# Shaping a minibinder for a Hymenobacter colicin immunity protein

An arginine projects from a helix at this site on a colicin immunity domain-containing protein from Hymenobacter, offering both a long surface for packing and a charged tip for hydrogen bonds. Around it lie acidic side chains, a short loop and hydrophobic patches.

Target sequence, possibly one domain of the protein: MNEANYRPIIEAYLGQQLSVDAYITAFMRQWKNDRDAQQPTSQQTTSDTLFARMMDRLFTSCDCYDENPEGPVGISESTLRDEVALFHPILWD

Starting minibinder, with 63 residues and three helices: KEILEFFQKRGDNEAIELLEELQKKIDEIIKLASENPEKVKELIEEVLDINSKILSPWMKNYP

Structure prediction before any mutation:
């Protein structure tokens, strides 16, 4: 996983240059590209780096996003945005 | 919601409970962010650990 591919997406979302739907589309595409680029000939594993583990959590958040969350698993846009805002200084400050 | 549906189809209630715990912990961290930065660091590590437990089996079975 390359930080340079994620940082512009995250910062554009936090800077309100991307809608939540555009952010999710771009993030999940980048995440899936990175997973596929590992070219598994056996079972895939999750990455061990802090950066990669944080991107894995942000992917889970994207997958669980719901415009109208029902039940304990779905997350709202405000939760998604707050989580990304929380992660940004940990990653790049 | 591919991750939730994957575990629901398998009847893996433990994985569903972990996903619920994950979302609960994220809500807790967001509420604490300005009040207790040291607790935030601790909770982030817990979230990442739980997320790995959920994501690893899903990734092994995802085409």
């Amino acid at each position: 996983m390359n930080e340079a591919n994620y940082r512009p997406i995250i910062e554009a979302y936090l800077g309100q240059q991307l809608s939540v739907d555009a952010y999710i589309t771009a993030f999940m595409r980048q995440w899936k590209n990175d997973r596929d680029a590992q070219q598994p000939t056996s079972q895939q594993t999750t990455s061990d780096t802090l950066f990669a583990r944080m991107m894995d959590r942000l992917f889970t958040s994207c997958d669980c996003y719901d415009e109208n969350p029902e039940g304990p698993v779905g997350i709202s846009e405000s939760t998604l945005r707050d989580e990304v805002a929380l992660f940004h200084p940990i990653l790049w400050d | 919601k591919e991750i939730l549906e994957f575990f629901q189809k398998r009847g893996d209630n433990e994985a569903i409970e972990l996903l619920e715990e994950l979302q609960k912990k994220i809500d807790e961290i967001i509420k604490l962010a300005s009040e207790n930065p040291e607790k935030v660091k601790e909770l982030i590590e817990e979230v990442l650990d739980i997320n790995s437990k959920i994501l690893s089996p899903w990734m092994k079975n995802y085409p």

That arginine is the target's Arg57. Every structure and binding outcome here comes from computation, not experiment. Each variant is made from and compared with the current lead, which is initially the starting design. Substitutions are always in the binder, and target residues are marked as such.

## Lys1Glu, Glu20Phe and Gln23Ser

What follows from reversing the first residue's charge and altering helix 2?

Predicted binding is weaker. Lys1 forms a salt bridge with target Asp66, whereas Glu1 probably repels it. Phe20 adds packing against target Val73, but the short Ser23 loses glutamine's packing and its hydrogen bond to target Arg57.

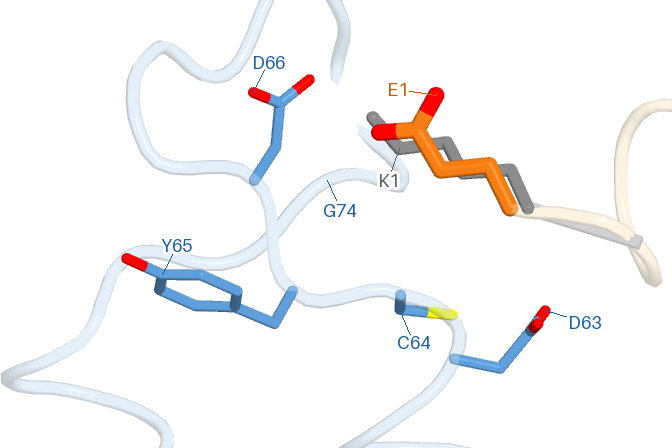
Lys1Glu near target Asp63 and Asp66, with the old side chain gray, the new one orange and target residues blue. Only one of the repeated predictions is pictured each time, with dashes for its possible hydrogen bonds; some don't hold up in repeat predictions, and the text doesn't count them.

## Ile3Tyr, Leu4Phe and Leu48Lys

How do two aromatics and a lysine compare with three aliphatic residues?

The predicted effect is strongly negative. In the current lead, Ile3 rests on target Thr60 and Asp63, Leu4 on target Val73, and Leu48 on target Arg53 and Met54. The variant cannot be placed reliably, so crowding by the rings and repulsion between lysine and arginine are only possibilities.

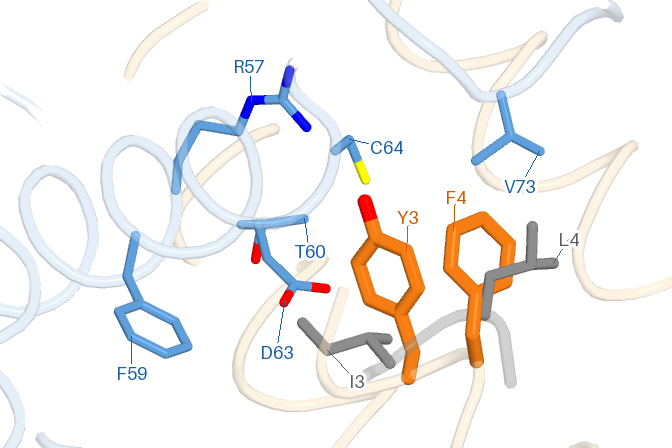
Ile3Tyr and Leu4Phe, laid onto the current lead's pose, near target Thr60, Asp63 and Val73.

## Ile30Thr, Asp49Glu and Leu55Gly

What happens when two hydrophobic residues shrink and an acid lengthens?

The variant has weaker predicted binding. Thr30 still packs against the target, but Glu49 loses aspartate's salt bridge to target Arg53. Gly55 gives up leucine's contact with target Asp56, and its flexibility may also loosen helix 3.

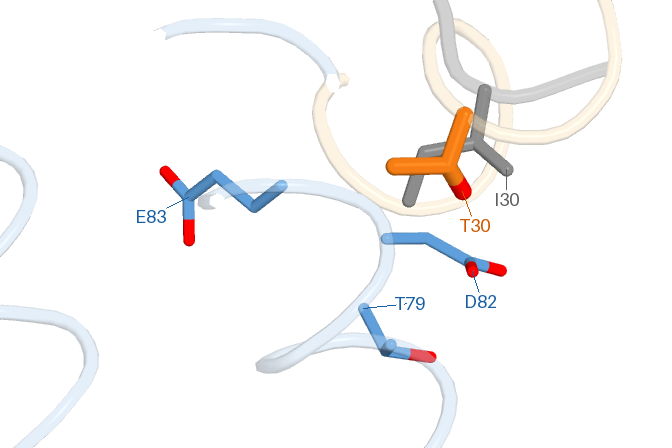
Ile30Thr beside target Thr79, Asp82 and Glu83.

## Lys1Met, Glu2Asp and Asn51Val

How does the design respond to a new N-terminal pair and a valine in helix 3?

Predicted binding is far weaker. Asn51 normally lies against target Arg57 and hydrogen-bonds to the target's Thr60 and Asp56 backbone. Valine's side chain cannot make those bonds, nor can methionine replace Lys1's salt bridge. Either loss could matter, but there is no dependable model of this complex.

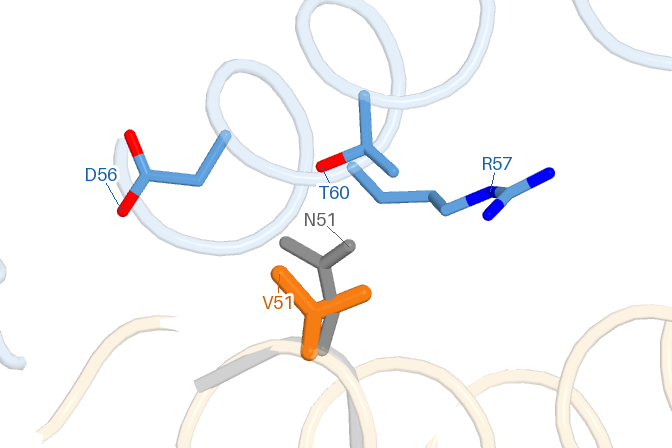
Asn51Val, laid onto the current lead's pose, near target Asp56, Arg57 and Thr60.

## Ile3Val, Leu55Tyr and Lys60Gln

What do these substitutions in helices 1 and 3 do?

Their predicted effect is negative. Val3, one carbon smaller than isoleucine, no longer reaches target Thr60. Tyr55 loses leucine's contact with target Asp56 despite its size, and Gln60 only grazes target Arg35. Lost packing is a plausible cause.

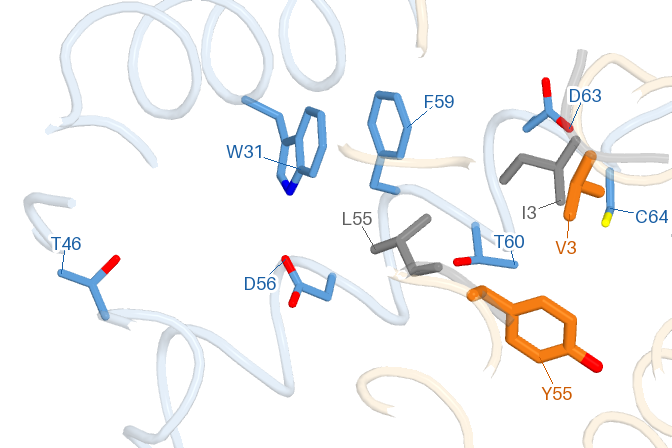
Ile3Val and Leu55Tyr with target Asp56, Thr60 and Asp63.

## Leu22Pro, Gln23Asp and Asn51Glu

What comes of introducing a proline and two acids?

The result is much weaker predicted binding. Both acids form salt bridges with target Arg57, but the hydrogen bonds from Gln23 and Asn51 to the target backbone disappear, and the binder shifts. Proline may also distort helix 2, so the acids cannot be judged alone.

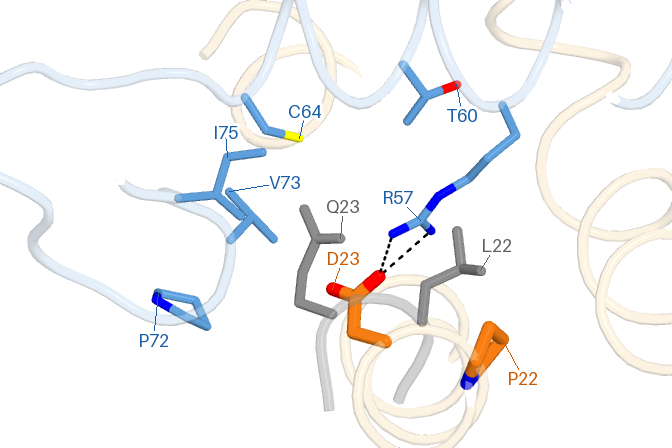
Gln23Asp and Leu22Pro near target Arg57, Thr60 and Val73.

## Gln23Met, Glu45Ile and Val47Leu

Does a more hydrophobic set of side chains make a difference?

Predicted binding is about the same. Met23 gives up glutamine's hydrogen bonds and nestles against target Cys64, Val73 and Gly74. Ile45 loses the salt bridge to target Arg53, while Leu47 keeps valine's contact with target Arg57. Gains and losses may cancel, and the current lead stays.

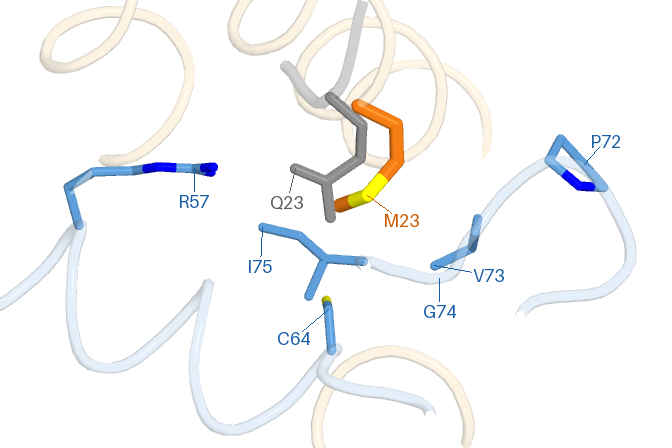
Gln23Met among target Arg57, Cys64, Val73 and Gly74.

## Lys1Arg, Leu4Lys and Leu48Tyr

How do two basic substitutions and a tyrosine fare together?

They have a large negative predicted effect. Tyr48 adds contacts with target Leu50 and Phe87, but Arg1 lacks the salt bridge to target Asp66, and Gln23 loses its hydrogen bonds. Lys4 still touches target Val73, a nonpolar neighbor that may suit a charged residue poorly.

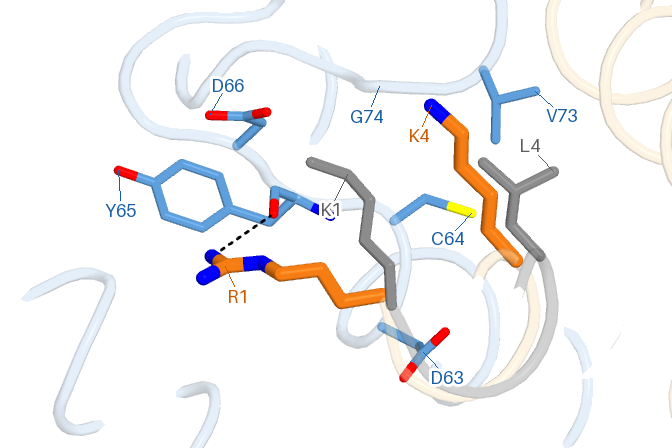
Lys1Arg and Leu4Lys near target Asp63, Asp66 and Val73.

## Glu20Ala, Lys25Leu and Ile26Thr

What results from these three substitutions along helix 2?

Predicted binding is stronger, and the variant becomes the current lead, carrying all three forward. Where Ile26 only packs against target Arg57, Thr26 hydrogen-bonds to it while keeping contact with target Glu83. A small hydroxyl group plausibly suits these charged surroundings.

Ala20 still touches target Pro72, and position 25 has no lasting target contact before or after. Binder Glu2 also gains a salt bridge to target Lys32, so threonine cannot take sole credit.

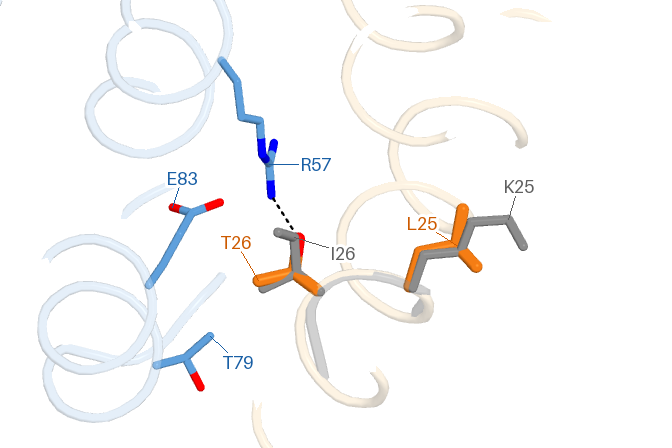
Ile26Thr and Lys25Leu with target Arg57, Thr79 and Glu83.

## Ile3Asn, Asn51Arg and Met59Ile

What if helix 1 gains an amide, and helix 3 an arginine and an isoleucine?

Predicted binding becomes far weaker. No trustworthy pose emerges, leaving only the old contacts as clues. Ile3 packs against target Phe59, Thr60 and Asp63, and Met59 against target Trp31 and Arg35. Arg51 would replace a compact hydrogen-bonding residue with a long cation beside target Arg57, possibly causing repulsion.

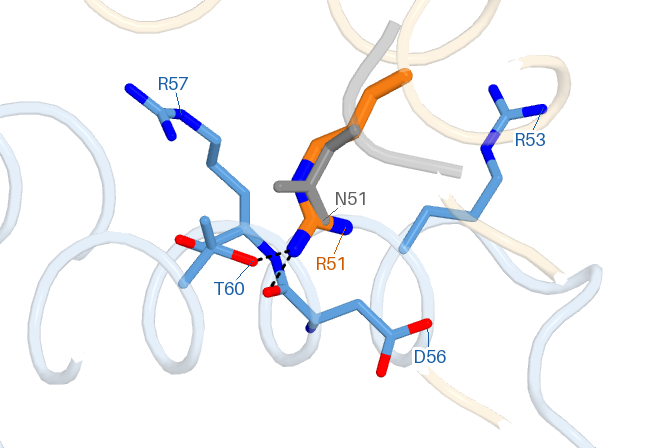
Asn51Arg near target Arg53, Asp56, Arg57 and Thr60.

## Ile3Val, Leu22Arg and Tyr62Leu

How does an arginine in helix 2 combine with smaller residues near both ends?

The predicted effect is sharply negative. Val3 loses contact with target Phe59 and Thr60, and Leu62 cannot make tyrosine's side-chain hydrogen bonds. Arg22 hydrogen-bonds to target Thr60, but brings a probably unfavorable positive charge to target Arg57, where leucine offers neutral packing.

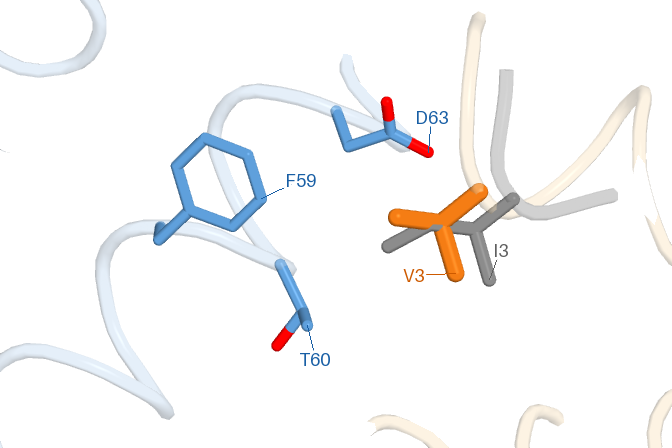
Ile3Val beside target Phe59, Thr60 and Asp63.

## Lys1Arg, Ala20Glu and Leu22Ala

What happens when Glu20 returns alongside Arg1 and Ala22?

Predicted binding is essentially unchanged, and the current lead is kept. Arg1 gains a salt bridge to target Asp66, while Ala22 gives up most of leucine's contact with target Arg57, perhaps an even trade. Position 20 touches target Pro72 as either residue, suggesting some tolerance there.

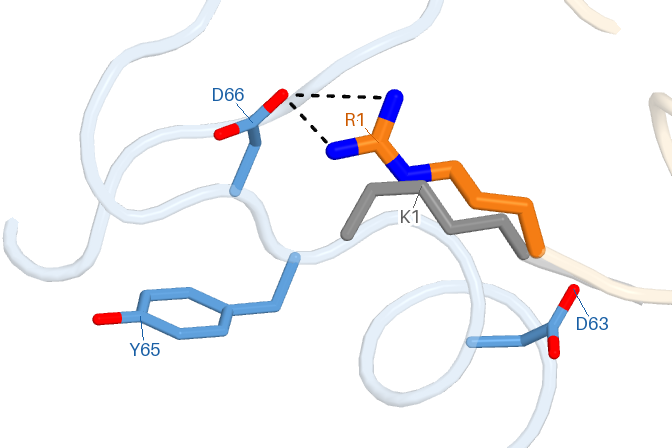
Lys1Arg with target Asp63, Tyr65 and Asp66.

## Ile16Ala, Leu19Phe and Leu22Tyr

How does helix 2 fare with an alanine and two aromatic rings?

Binding is predicted to be much weaker. Phe19 adds contact with target Cys64, and Tyr22 hydrogen-bonds to target Arg57 and Ser61. However, Ala16 loses a light touch on target Val73, Ile3 leaves target Thr60, and Ala20 leaves target Pro72. The rings may win their contacts by displacing neighbors.

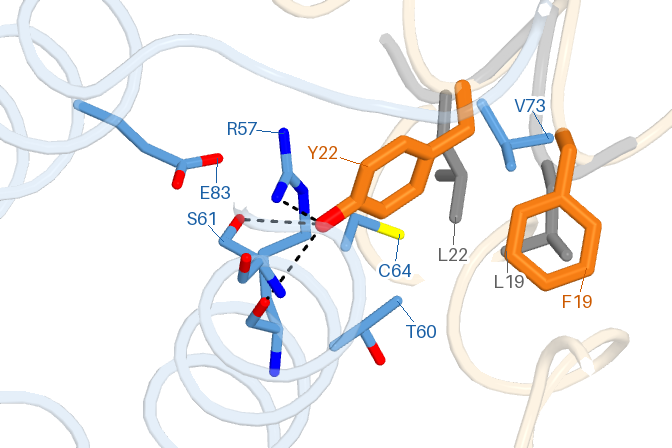
Leu22Tyr and Leu19Phe near target Arg57, Ser61, Cys64 and Val73.

## Lys1Ser, Gln23Lys and Lys41Met

What follows when two lysines are replaced and another is introduced?

The predicted effect is positive, and all three substitutions join the current lead. Ser1 hydrogen-bonds to target Asp63. Lys23 loses glutamine's hydrogen bonds but lies along target Val73, Gly74 and Ile75.

Met41 reaches target Ile90, whereas Lys41 has no stable contact, and nearby Val40 and Ile44 gain packing against target Leu86 and Phe87. Fuller coverage of this hydrophobic patch is a reasonable explanation, though no substitution is tested alone.

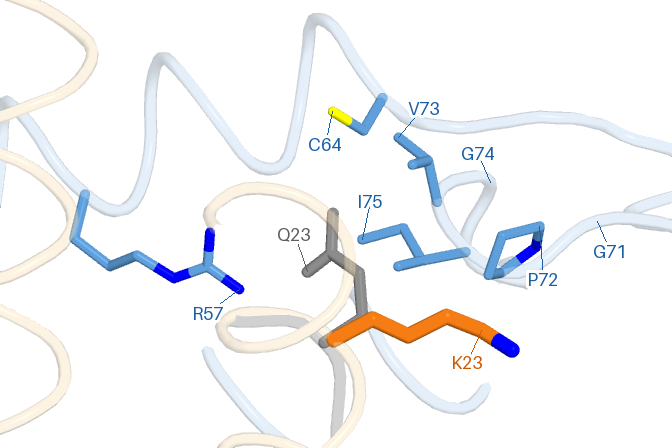
Gln23Lys beside target Val73, Gly74 and Ile75.

## Phe6Val, Lys60Tyr and Tyr62Thr

What does removing two aromatics and adding another do?

It makes predicted binding weaker. Only faint contacts are lost at these positions, from Lys60 to target Gln44 and from Tyr62 to target Arg35, so the interface does not readily explain the result. Phe6 has no steady target partner but might support the binder's fold.

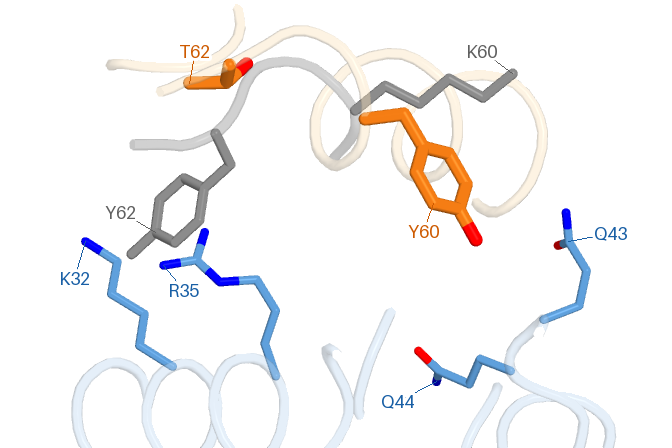
Lys60Tyr and Tyr62Thr near target Lys32, Arg35 and Gln44.

## Asp27Leu, Ile30Tyr and Leu55His

How do a leucine and two polar rings affect the design?

Predicted binding is far weaker. Position 27 still only brushes target Thr79, while Tyr30 and His55 both add packing and hydrogen bonds to the target backbone. Meanwhile, Ile44 parts from target Phe87 and Trp58 from target Trp31. Accommodating the rings may cost more valuable hydrophobic contacts.

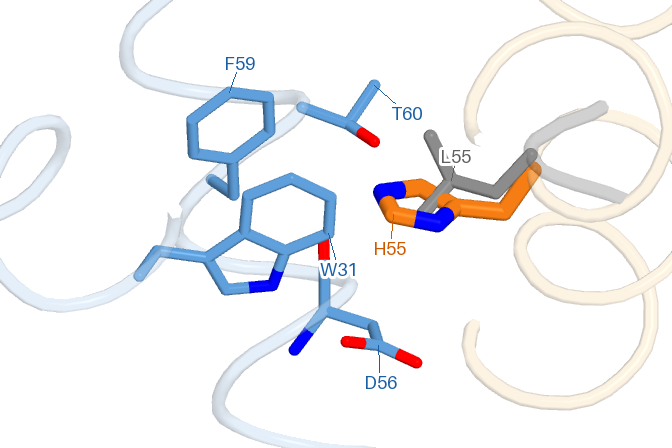
Leu55His with target Trp31, Asp56, Phe59 and Thr60.

## What this target wants from a binder

The best design overall carries Lys1Ser, Glu20Ala, Gln23Lys, Lys25Leu, Ile26Thr and Lys41Met. Its predicted binding is stronger than the starting design's, and its interface is modelled with confidence.

Final sequence: SEILEFFQKRGDNEAIELLAELKKLTDEIIKLASENPEKVMELIEEVLDINSKILSPWMKNYP

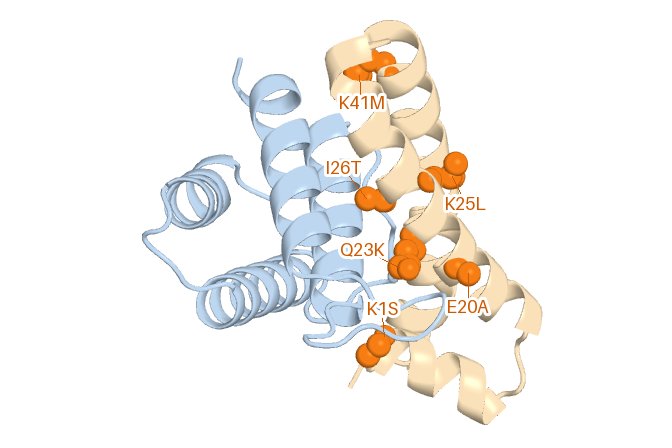
The final complex, with the target pale blue, the binder pale orange and side chains that differ from the start as orange spheres.

Because substitutions come in groups, preferences at single positions are inferences. Around target Arg57, the predictions favor neutral side chains: compact hydrogen-bonding Thr26 and Asn51, surrounded by aliphatic Leu22, Val47 and Leu48. Acids at binder positions 45 and 49 pair with target Arg53.

They also favor nonpolar coverage of target Leu86, Phe87 and Ile90 by binder Ile29, Val40, Met41 and Ile44, and of target Trp31 by binder Trp58 and Met59. Aliphatic residues suit binder positions 3, 4, 30 and 55. Serine at position 1 can partner target Asp63, and a long side chain at 23 fits the loop around target Val73.

The predictions disfavor variants that replace Asn51, shrink Ile3, put proline or arginine at 22, or swap aliphatic interface residues for rings. Extra contacts at one position are a poor guide when established ones vanish elsewhere.